# Editing an antibody Fv against an archaeal GYD domain-containing protein

The target, a GYD domain-containing protein from Archaea: MWLQMPFFVSLAKWRTKPTKDMVQQADRLWNKFRDEGGKVVSAYWTIGRYDAVVTIEAPSEKAALKALMRWGDLLHTETLVAIPRDEAVKLLE

The starting antibody Fv: VH: QVQLVQSGAEVKKPGSSVKVSCKASGYTFTDHPIHWVRQAPGQGLEWMGIITPEDDSTYYNQRFKGRVTITADESTSTAYMELSSLRSEDTAVYYCARPLPGTLSFAYWGQGTLVTVSS VL: DIVMTQTPLSLSVTPGQPASISCRSSQSLLDVFGNQLLHWYLQKPGQSPQLLIYKASNRASGVPDRFSGSGSGTDFTLKISRVEAEDVGVYYCMQSYQVPYTFGQGTKLEIK

The predicted pose of the binder on its target:
Amino acid sequence: MWLQMPFFVSLAKWRTKPTKDMVQQADRLWNKFRDEGGKVVSAYWTIGRYDAVVTIEAPSEKAALKALMRWGDLLHTETLVAIPRDEAVKLLE
Amino acid sequence: QVQLVQSGAEVKKPGSSVKVSCKASGYTFTDHPIHWVRQAPGQGLEWMGIITPEDDSTYYNQRFKGRVTITADESTSTAYMELSSLRSEDTAVYYCARPLPGTLSFAYWGQGTLVTVSS
Amino acid sequence: DIVMTQTPLSLSVTPGQPASISCRSSQSLLDVFGNQLLHWYLQKPGQSPQLLIYKASNRASGVPDRFSGSGSGTDFTLKISRVEAEDVGVYYCMQSYQVPYTFGQGTKLEIK
């Protein structure tokens, strides 16, 4: 079913205290992701166990993994494959 | 200097397939995606799909219903677009294009390949 | 799919006079990084499209400063302060906010 791109929710924690240079590096990695057909749906810095939560759409699971691997020097990530609520409810039928 | 050079014009019969090539030079082929865009005579531009040559991942415009296949050959720095089950409305100029990094815009375009589908 | 609507579809301009082309999208093109993912291309007769303006307002390399872009969200404008004979062709807006990327119908600019 290729009517829409898969969604992913990534929970992230900085490996070290974030700096403006690290944010600029992260921005360059986001540019590459978008150049490859990805989309950042939402992005928040968070308080608590995680430092950021980002929702993305990617053309495939491989594309998402490739993009997320690029952040390995900056962030620890835990990434969830995600389905919009209205699509997930249809699976109960 | 970035350059995209496409294969020559083709005349095809309905029901056949066409494969257009796009040879890239002036940059590291695997560093940037290649897009394909077509333009029917007197019409606007229509995006067909994208390939990332590093891992051959692709995404296609669903309007082509699985008739389009985009591939890349790293050893020759060449991307290919194949369109199958050709119809007369597939008569168009087919372009390859590469984005300007970080802008999501097409700064580099091939010269175009005219594909004519007639019986 | 995001629908891109250009107005006018045709424009006839006396050399040296200004021109303005509008592009409207069916949804906002503003991403979470603050980018307006709307771009302008010129296709001169017999040529491939060439990038004029990227991300709504940034001139591509080599583009004369008589070309400017503005707008945000769903409404975008390309302006030519003084039209020259070499500006003849078809102008397209394109969104790259999400796949499939989509183009406006085009605006044909002719010299009067």

The site spans a target helix carrying Trp30, Lys32, Arg34, Asp35 and Glu36, a strand with Lys39 and Val40, another helix bearing Lys66, and the loop residues Met5 and Pro59.

Binder residues are marked VH or VL, and unmarked residues belong to the target. Numbering is sequential along each chain, not by an antibody scheme. All structures and outcomes here are computed predictions, with nothing measured at the bench. Each step edits the incumbent, the best design so far, and is compared with it.

## Step 1: VL Asp31Trp

VL Asp31, in CDR-L1, forms a salt bridge with target Arg34. What happens when tryptophan replaces it?

Result: Predicted affinity is far lower, and the edit is dropped. The variant has no reliable pose. Losing the charge pair and having to fit a bulky ring are both plausible causes.

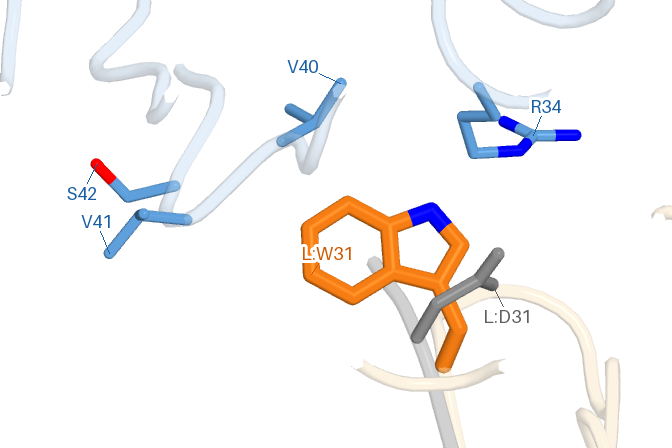
VL Asp31Trp is laid onto the earlier design's pose, with the old side chain gray, the new one orange, and target Arg34, Val40, Val41 and Ser42 blue. Throughout, dashed lines are the polar contacts of just the one model drawn; the text goes by what most predictions agree on, which may be fewer bonds.

## Step 2: VH Glu54Gln and VL Phe33Tyr/Gln98Glu

VH Glu54 pairs with Lys66 but lies near the like-charged Glu36. VL Phe33 rests against Trp30, Arg34 and Val40, while VL Gln98 hydrogen-bonds to Lys39. How do three replacements of similar size fare?

Result: The predicted loss is large, so the incumbent stays. Without a trustworthy pose, contacts cannot show which edit is responsible.

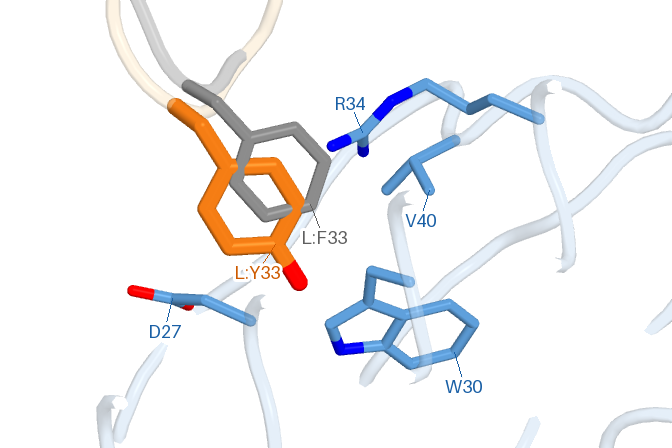
VL Phe33Tyr is shown with target Asp27, Trp30, Arg34 and Val40.

## Step 3: VH Glu54Asp/Asp55Tyr/Asp56Gly

In CDR-H2, VH Glu54 and VH Asp55 both form salt bridges with Lys66, while VH Asp56 has no lasting contact. What does rewriting this acidic stretch do?

Result: Predicted affinity is about the same, and the edits are not kept. VH Asp54 retains its bridge, VH Tyr55 lies against Lys66, and VH Ser57 gains a hydrogen bond to Ser60. The new contacts may offset the lost charge pair.

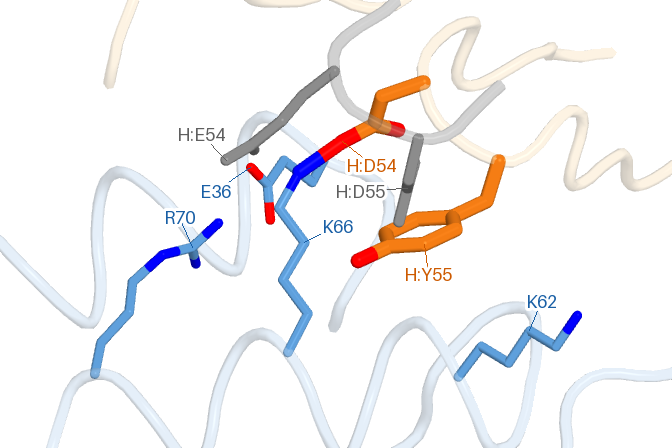
VH Glu54Asp/Asp55Tyr is shown with target Glu36, Lys62, Lys66 and Arg70.

## Step 4: VH Pro33Tyr

VH Pro33, in CDR-H1, just brushes Asp35. How does tyrosine do here?

Result: The calculation strongly disfavors it, leaving the incumbent in place. No dependable pose emerges, but the ring may be too large, or the loop may rely on proline for its shape.

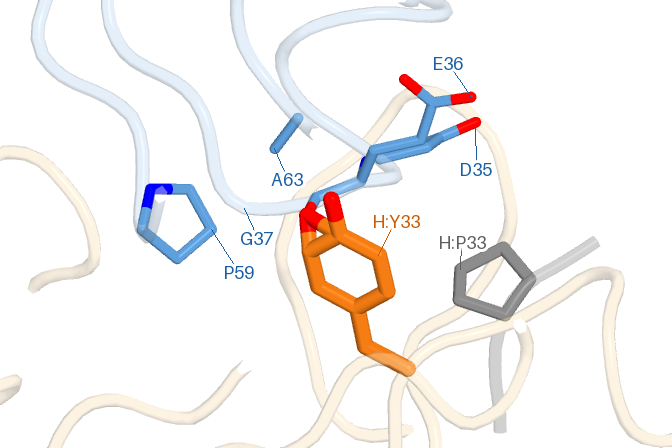
VH Pro33Tyr appears with target Asp35, Glu36, Gly37, Pro59 and Ala63.

## Step 5: VH Asp31Glu

VH Asp31, in CDR-H1, makes a backbone hydrogen bond with Lys32. What follows from lengthening this acid?

Result: The modelled interaction is essentially unchanged, and the incumbent stays. VH Glu31 only grazes Lys32, suggesting that the hydrogen bond contributes little.

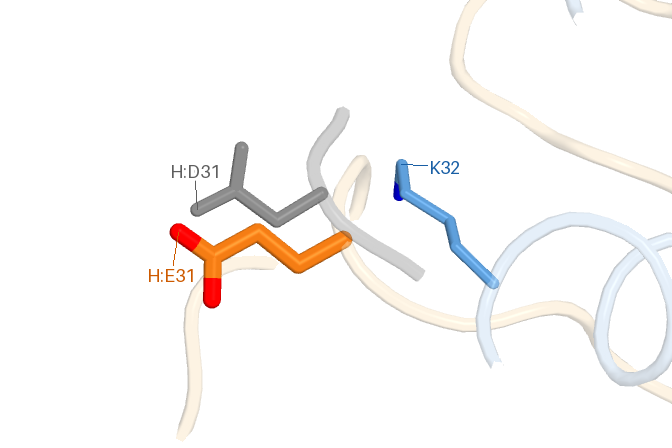
VH Asp31Glu is drawn with target Lys32.

## Step 6: VH Tyr59Arg/Gly102Ala and VL Tyr97Ala

VH Tyr59 contacts Met5 and Pro59, VH Gly102 makes a backbone hydrogen bond to Asp35, and VL Tyr97 leans on Lys39. What is the net effect of an arginine and two alanines?

Result: Predicted affinity holds roughly level, and the edits are set aside. VH Arg59 keeps the packing, adding a hydrogen bond to the Gly37 backbone and a salt bridge with Glu57. VH Ala102 keeps its bond and touches Asn31. However, VL Ala97 scarcely reaches Lys39, VL Gln98 loses its bond to that lysine, and VL Val99 leaves Met5. The VH gains may cancel the VL losses.

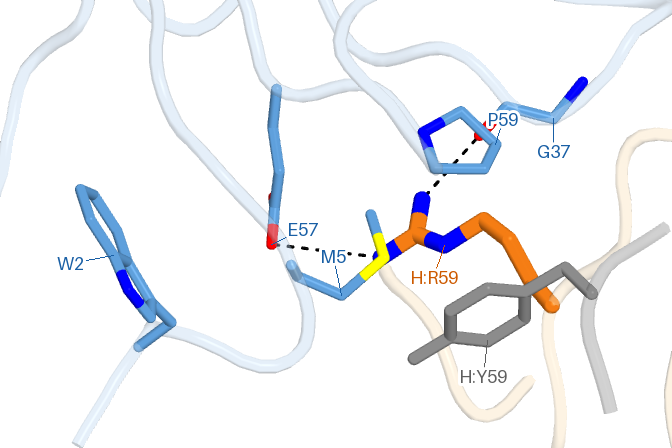
VH Tyr59Arg is shown with target Trp2, Met5, Gly37, Glu57 and Pro59.

## Step 7: VL Phe33Tyr/Tyr97Arg/Tyr101Lys

VL Phe33 sits against Trp30, Arg34 and Val40. In CDR-L3, VL Tyr97 contacts Lys39 and VL Tyr101 grazes Arg34. How does the site receive a hydroxyl and two positive charges?

Result: The modelled interaction gets much weaker, so none is kept. The pose is uncertain. Repulsion from Arg34 and Lys39 is plausible, but VL Phe33Tyr, shared with step 2, could also contribute.

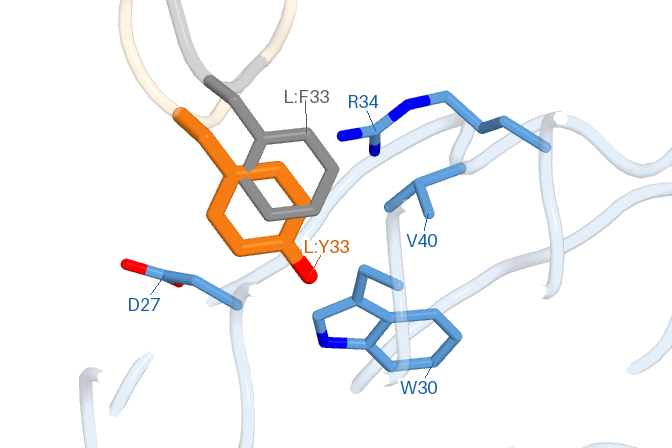
VL Phe33Tyr appears with target Asp27, Trp30, Arg34 and Val40.

## Step 8: VH Asp55Lys/Leu104Asn and VL Asp31Ser

VH Asp55 pairs with Lys66. Target Arg34 meets VH Leu104 through packing and VL Asp31 through a salt bridge. What comes of changing all three binder residues?

Result: A large predicted loss leaves the incumbent standing. The variant cannot be placed with confidence. Removing two acids that pair with target bases is a likely cost, though no edit is isolated.

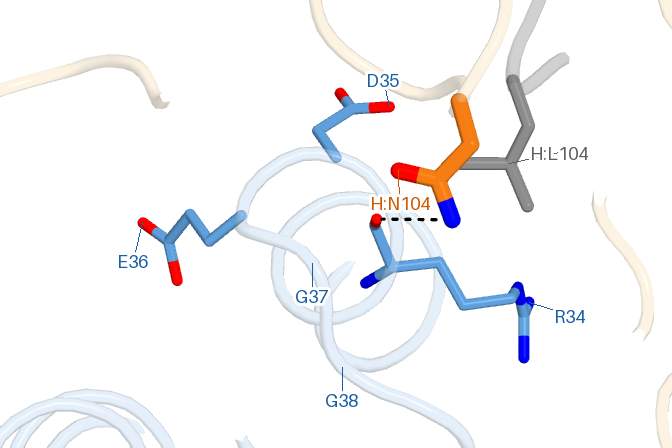
VH Leu104Asn is drawn with target Arg34, Asp35, Glu36, Gly37 and Gly38.

## Step 9: VL Val99Leu

VL Val99, in CDR-L3, touches Met5. What does one more carbon do?

Result: Predicted affinity is far higher, and this variant becomes the incumbent. VL Leu99 reaches both Met5 and Gly37. Elsewhere, VH Glu54 gains a salt bridge with Arg70, and VH Asp55 a backbone hydrogen bond with Lys62. The longer nonpolar side chain may fill a gap and help seat the whole Fv.

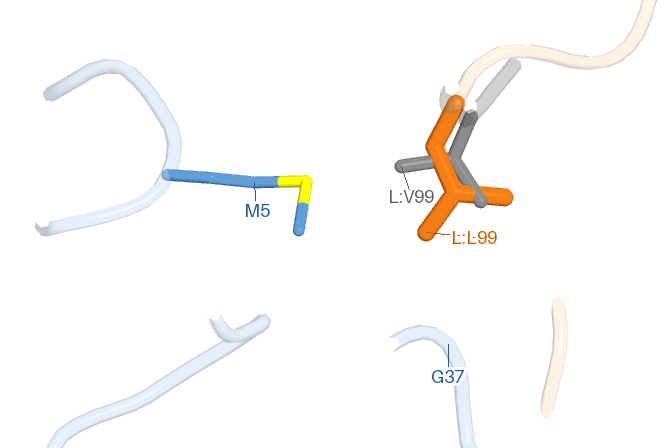
VL Val99Leu is shown with target Met5 and Gly37.

## Step 10: VH Pro101Asn

VH Pro101, in CDR-H3, makes glancing contact with Asp35. How does asparagine compare?

Result: It is disfavored by the calculation and dropped. VH Asn101 finds no stable partner. VH Glu54 trades Lys66 for Lys32, VH Asp31 loses its bond to Lys32, and VH Ile50 leaves Glu36. Proline's rigidity may help position the surrounding loops.

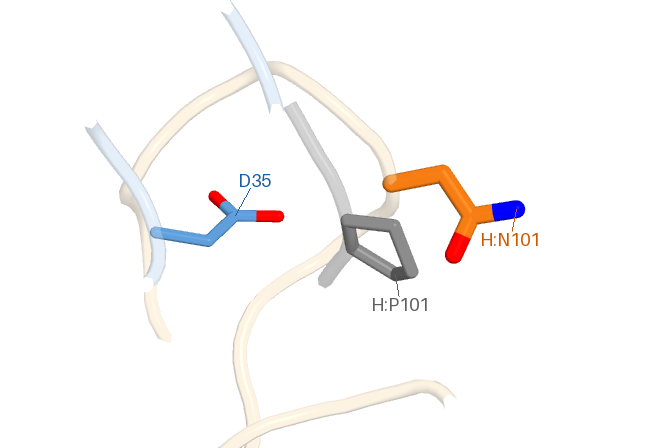
VH Pro101Asn appears with target Asp35.

## Step 11: VH Ile50Asn

VH Ile50, in CDR-H2, rests against Glu36. What happens with a polar side chain facing this acid?

Result: The predicted loss is large, and isoleucine stays. VH Asn50 makes no persistent contact, VH Thr52 leaves Glu36, and VH Asp55 leaves Lys62, although VH Pro33 now meets Asp35. Isoleucine probably supports the nonpolar stem of glutamate in a way asparagine cannot.

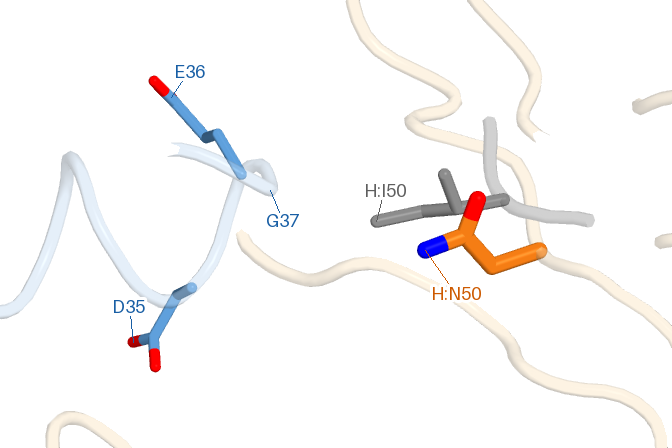
VH Ile50Asn is drawn with target Asp35, Glu36 and Gly37.

## Step 12: VH Asp55Tyr

VH Asp55 now contacts two lysines, with a backbone hydrogen bond to Lys62 and a salt bridge to Lys66. How does tyrosine fare as a lone edit?

Result: The modelled interaction gets stronger, giving a new incumbent. VH Tyr55 hydrogen-bonds to Glu36 and nestles against Glu36, Lys62, Ala63 and Lys66, while VH Ser57 bonds to Ser60. This broad contact appears to outweigh the salt bridge. In step 3, the companion edits or the absence of VL Leu99 may have masked the benefit.

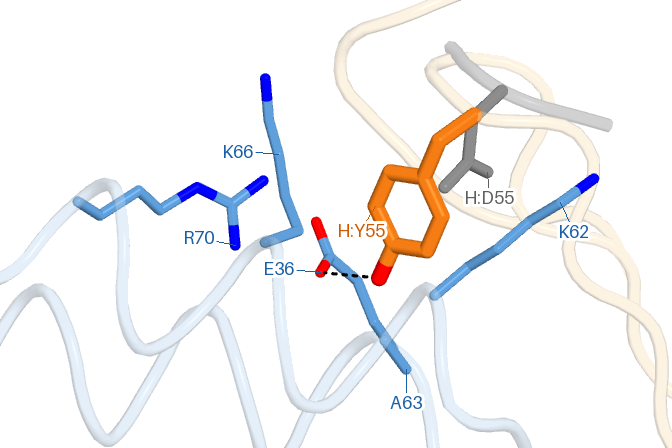
VH Asp55Tyr is shown with target Glu36, Lys62, Ala63, Lys66 and Arg70.

## Step 13: VH Tyr59Glu/Gly102Thr and VL Phe33Ile

VH Tyr59 covers Met5 and Pro59, VH Gly102 bonds to Asp35, and VL Phe33 contacts Trp30, Arg34 and Val40. What follows when both rings and the glycine are replaced?

Result: Predicted affinity is lower, so the incumbent holds. VH Glu59 keeps both partners, but VH Thr102 disengages, and VL Ile33 contacts only Asp27 and Trp30. The VH Glu54 bridge to Lys66 and the VH Ser57 bond also go. New contacts around Asp35 and Glu36 apparently fail to compensate, and no single edit can be blamed.

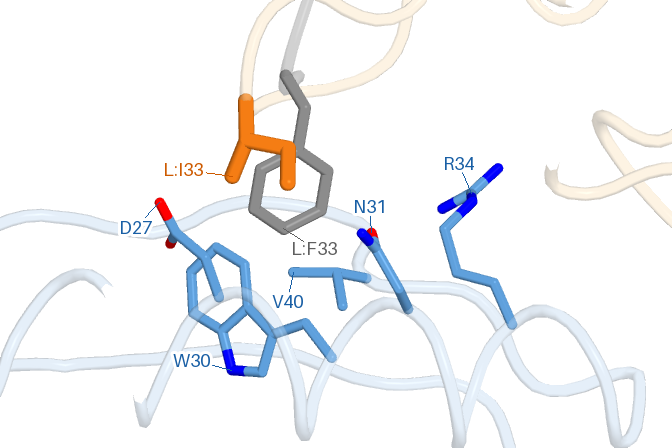
VL Phe33Ile appears with target Asp27, Trp30, Asn31, Arg34 and Val40.

## Step 14: VH Pro99Leu and VL Asn35Asp/Tyr97Asp

VH Pro99, in CDR-H3, has no consistent contact. VL Asn35, in CDR-L1, skims Arg34, and VL Tyr97 lies against Lys39. What do a leucine and two acids bring?

Result: They bring a predicted gain, and all three are carried forward. VH Leu99 packs against target Asp35, while VL Asp35 and VL Asp97 form salt bridges with Arg34 and Lys39, respectively. Together these seem to outweigh the lost hydrogen bonds of VH Gly102 and VL Gln98, and the approach of VL Lys55 to the like-charged Arg34.

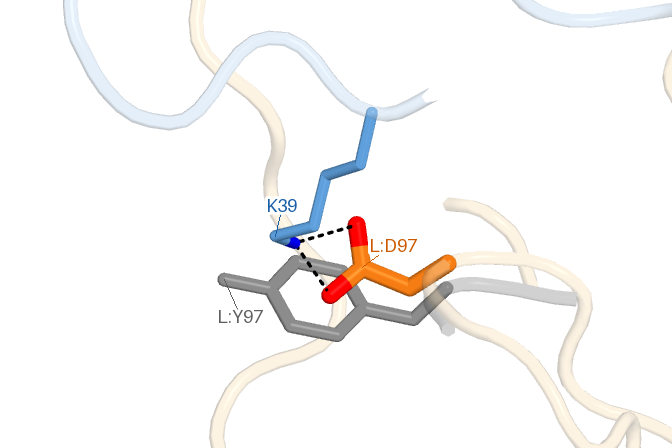
VL Tyr97Asp is drawn with target Lys39.

## Step 15: VH Pro33Val/Tyr55Asp/Leu99Pro

VH Pro33 now rests on Glu36, VH Tyr55 spans Glu36, Lys62, Ala63 and Lys66, and VH Leu99 touches Asp35. How does a valine combine with two reversions?

Result: The modelled interaction gets weaker, and the set is dropped. VH Val33 contacts Asp35 and Glu36, and VH Gly102 regains its bond. However, VH Asp55 engages only Lys66, and VH Pro99 loses contact. Step 12 suggests that removing tyrosine explains at least part of the loss.

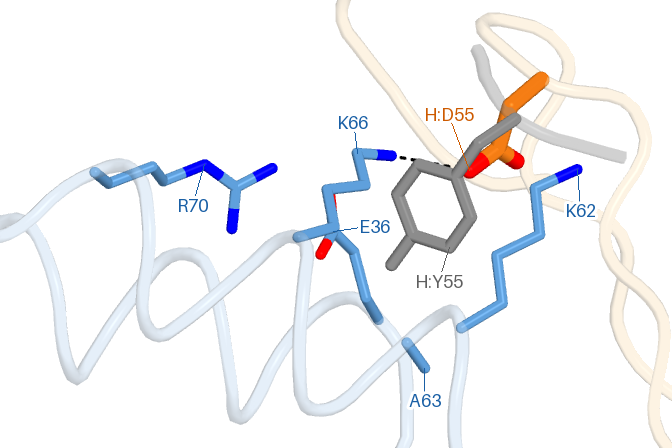
VH Tyr55Asp is shown with target Glu36, Lys62, Ala63, Lys66 and Arg70.

## Step 16: VH Tyr55Arg

VH Tyr55 bonds to Glu36 and lies along Lys62, Ala63 and Lys66. How does arginine compare?

Result: The calculation disfavors it, so tyrosine stays. VH Arg55 holds no steady contact, and VH Glu54 loses its bridge to Arg70. Repulsion from the target lysines may outweigh any attraction to Glu36.

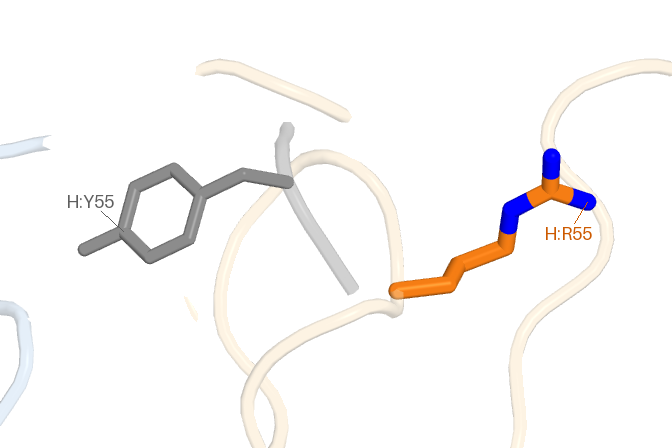
VH Tyr55Arg is shown with the old binder laid onto the new pose and no target residue near enough to draw.

## Step 17: VH Glu54Asp/Asp56Gly and VL Asp97Tyr

VH Glu54 pairs with Lys66 and Arg70 near Glu36, VH Asp56 brushes Lys62, and VL Asp97 pairs with Lys39. What happens when all three acids change?

Result: Predicted affinity is about the same, and the incumbent is retained. VH Asp54 keeps Lys66 and loses Arg70, but also avoids Glu36. VL Tyr97 packs against Lys39, and VL Gln98 regains its hydrogen bond. These trades may balance, so the VL Asp97 salt bridge looks replaceable.

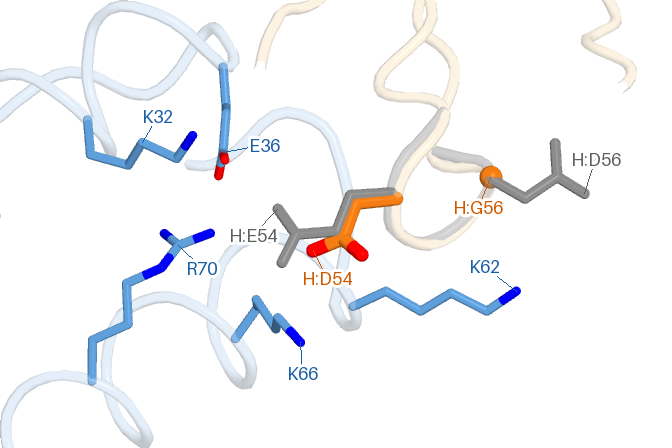
VH Glu54Asp/Asp56Gly appears with target Lys32, Glu36, Lys62, Lys66 and Arg70.

## The final design: VH Asp55Tyr/Pro99Leu and VL Asn35Asp/Tyr97Asp/Val99Leu

The best of the series carries the edits of steps 9, 12 and 14. Its interface is confidently modelled, and its predicted affinity is far higher than that of the start.

Final sequence: VH: QVQLVQSGAEVKKPGSSVKVSCKASGYTFTDHPIHWVRQAPGQGLEWMGIITPEYDSTYYNQRFKGRVTITADESTSTAYMELSSLRSEDTAVYYCARLLPGTLSFAYWGQGTLVTVSS VL: DIVMTQTPLSLSVTPGQPASISCRSSQSLLDVFGDQLLHWYLQKPGQSPQLLIYKASNRASGVPDRFSGSGSGTDFTLKISRVEAEDVGVYYCMQSDQLPYTFGQGTKLEIK

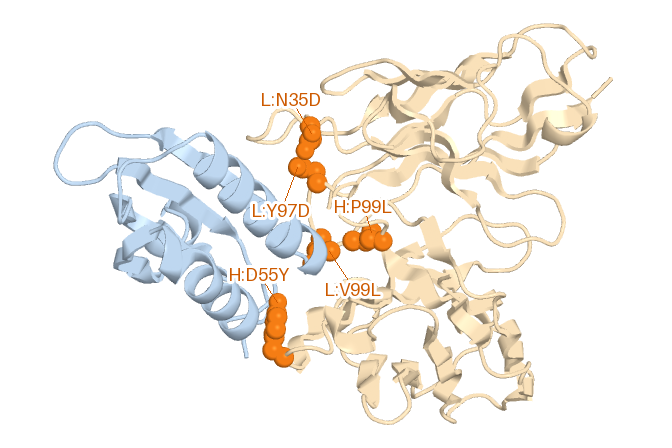
The final complex shows the target in pale blue and the binder in pale orange, with side chains that differ from the start as orange spheres.

## What this target wants from a binder

The predictions favor close packing, even against charged residues. Single edits support leucine at VL 99 against Met5 and Gly37, tyrosine at VH 55 between Glu36 and the Lys62–Lys66 stretch, and isoleucine at VH 50 against Glu36.

They also favor acids facing the target's bases, most clearly VL Asp31 at Arg34. Support for VL Asp35 at Arg34, an acid at VH 54 near Lys66, VH Leu99 at target Asp35, and VL Phe33 and VH Leu104 around Arg34 comes only from combined edits. Either aspartate or tyrosine appears acceptable at VL 97.

The predictions argue against bulky rings at VL 31 and VH 33, asparagine at VH 50 or VH 101, and positive charge at VH 55 or, less certainly, near Arg34 and Lys39.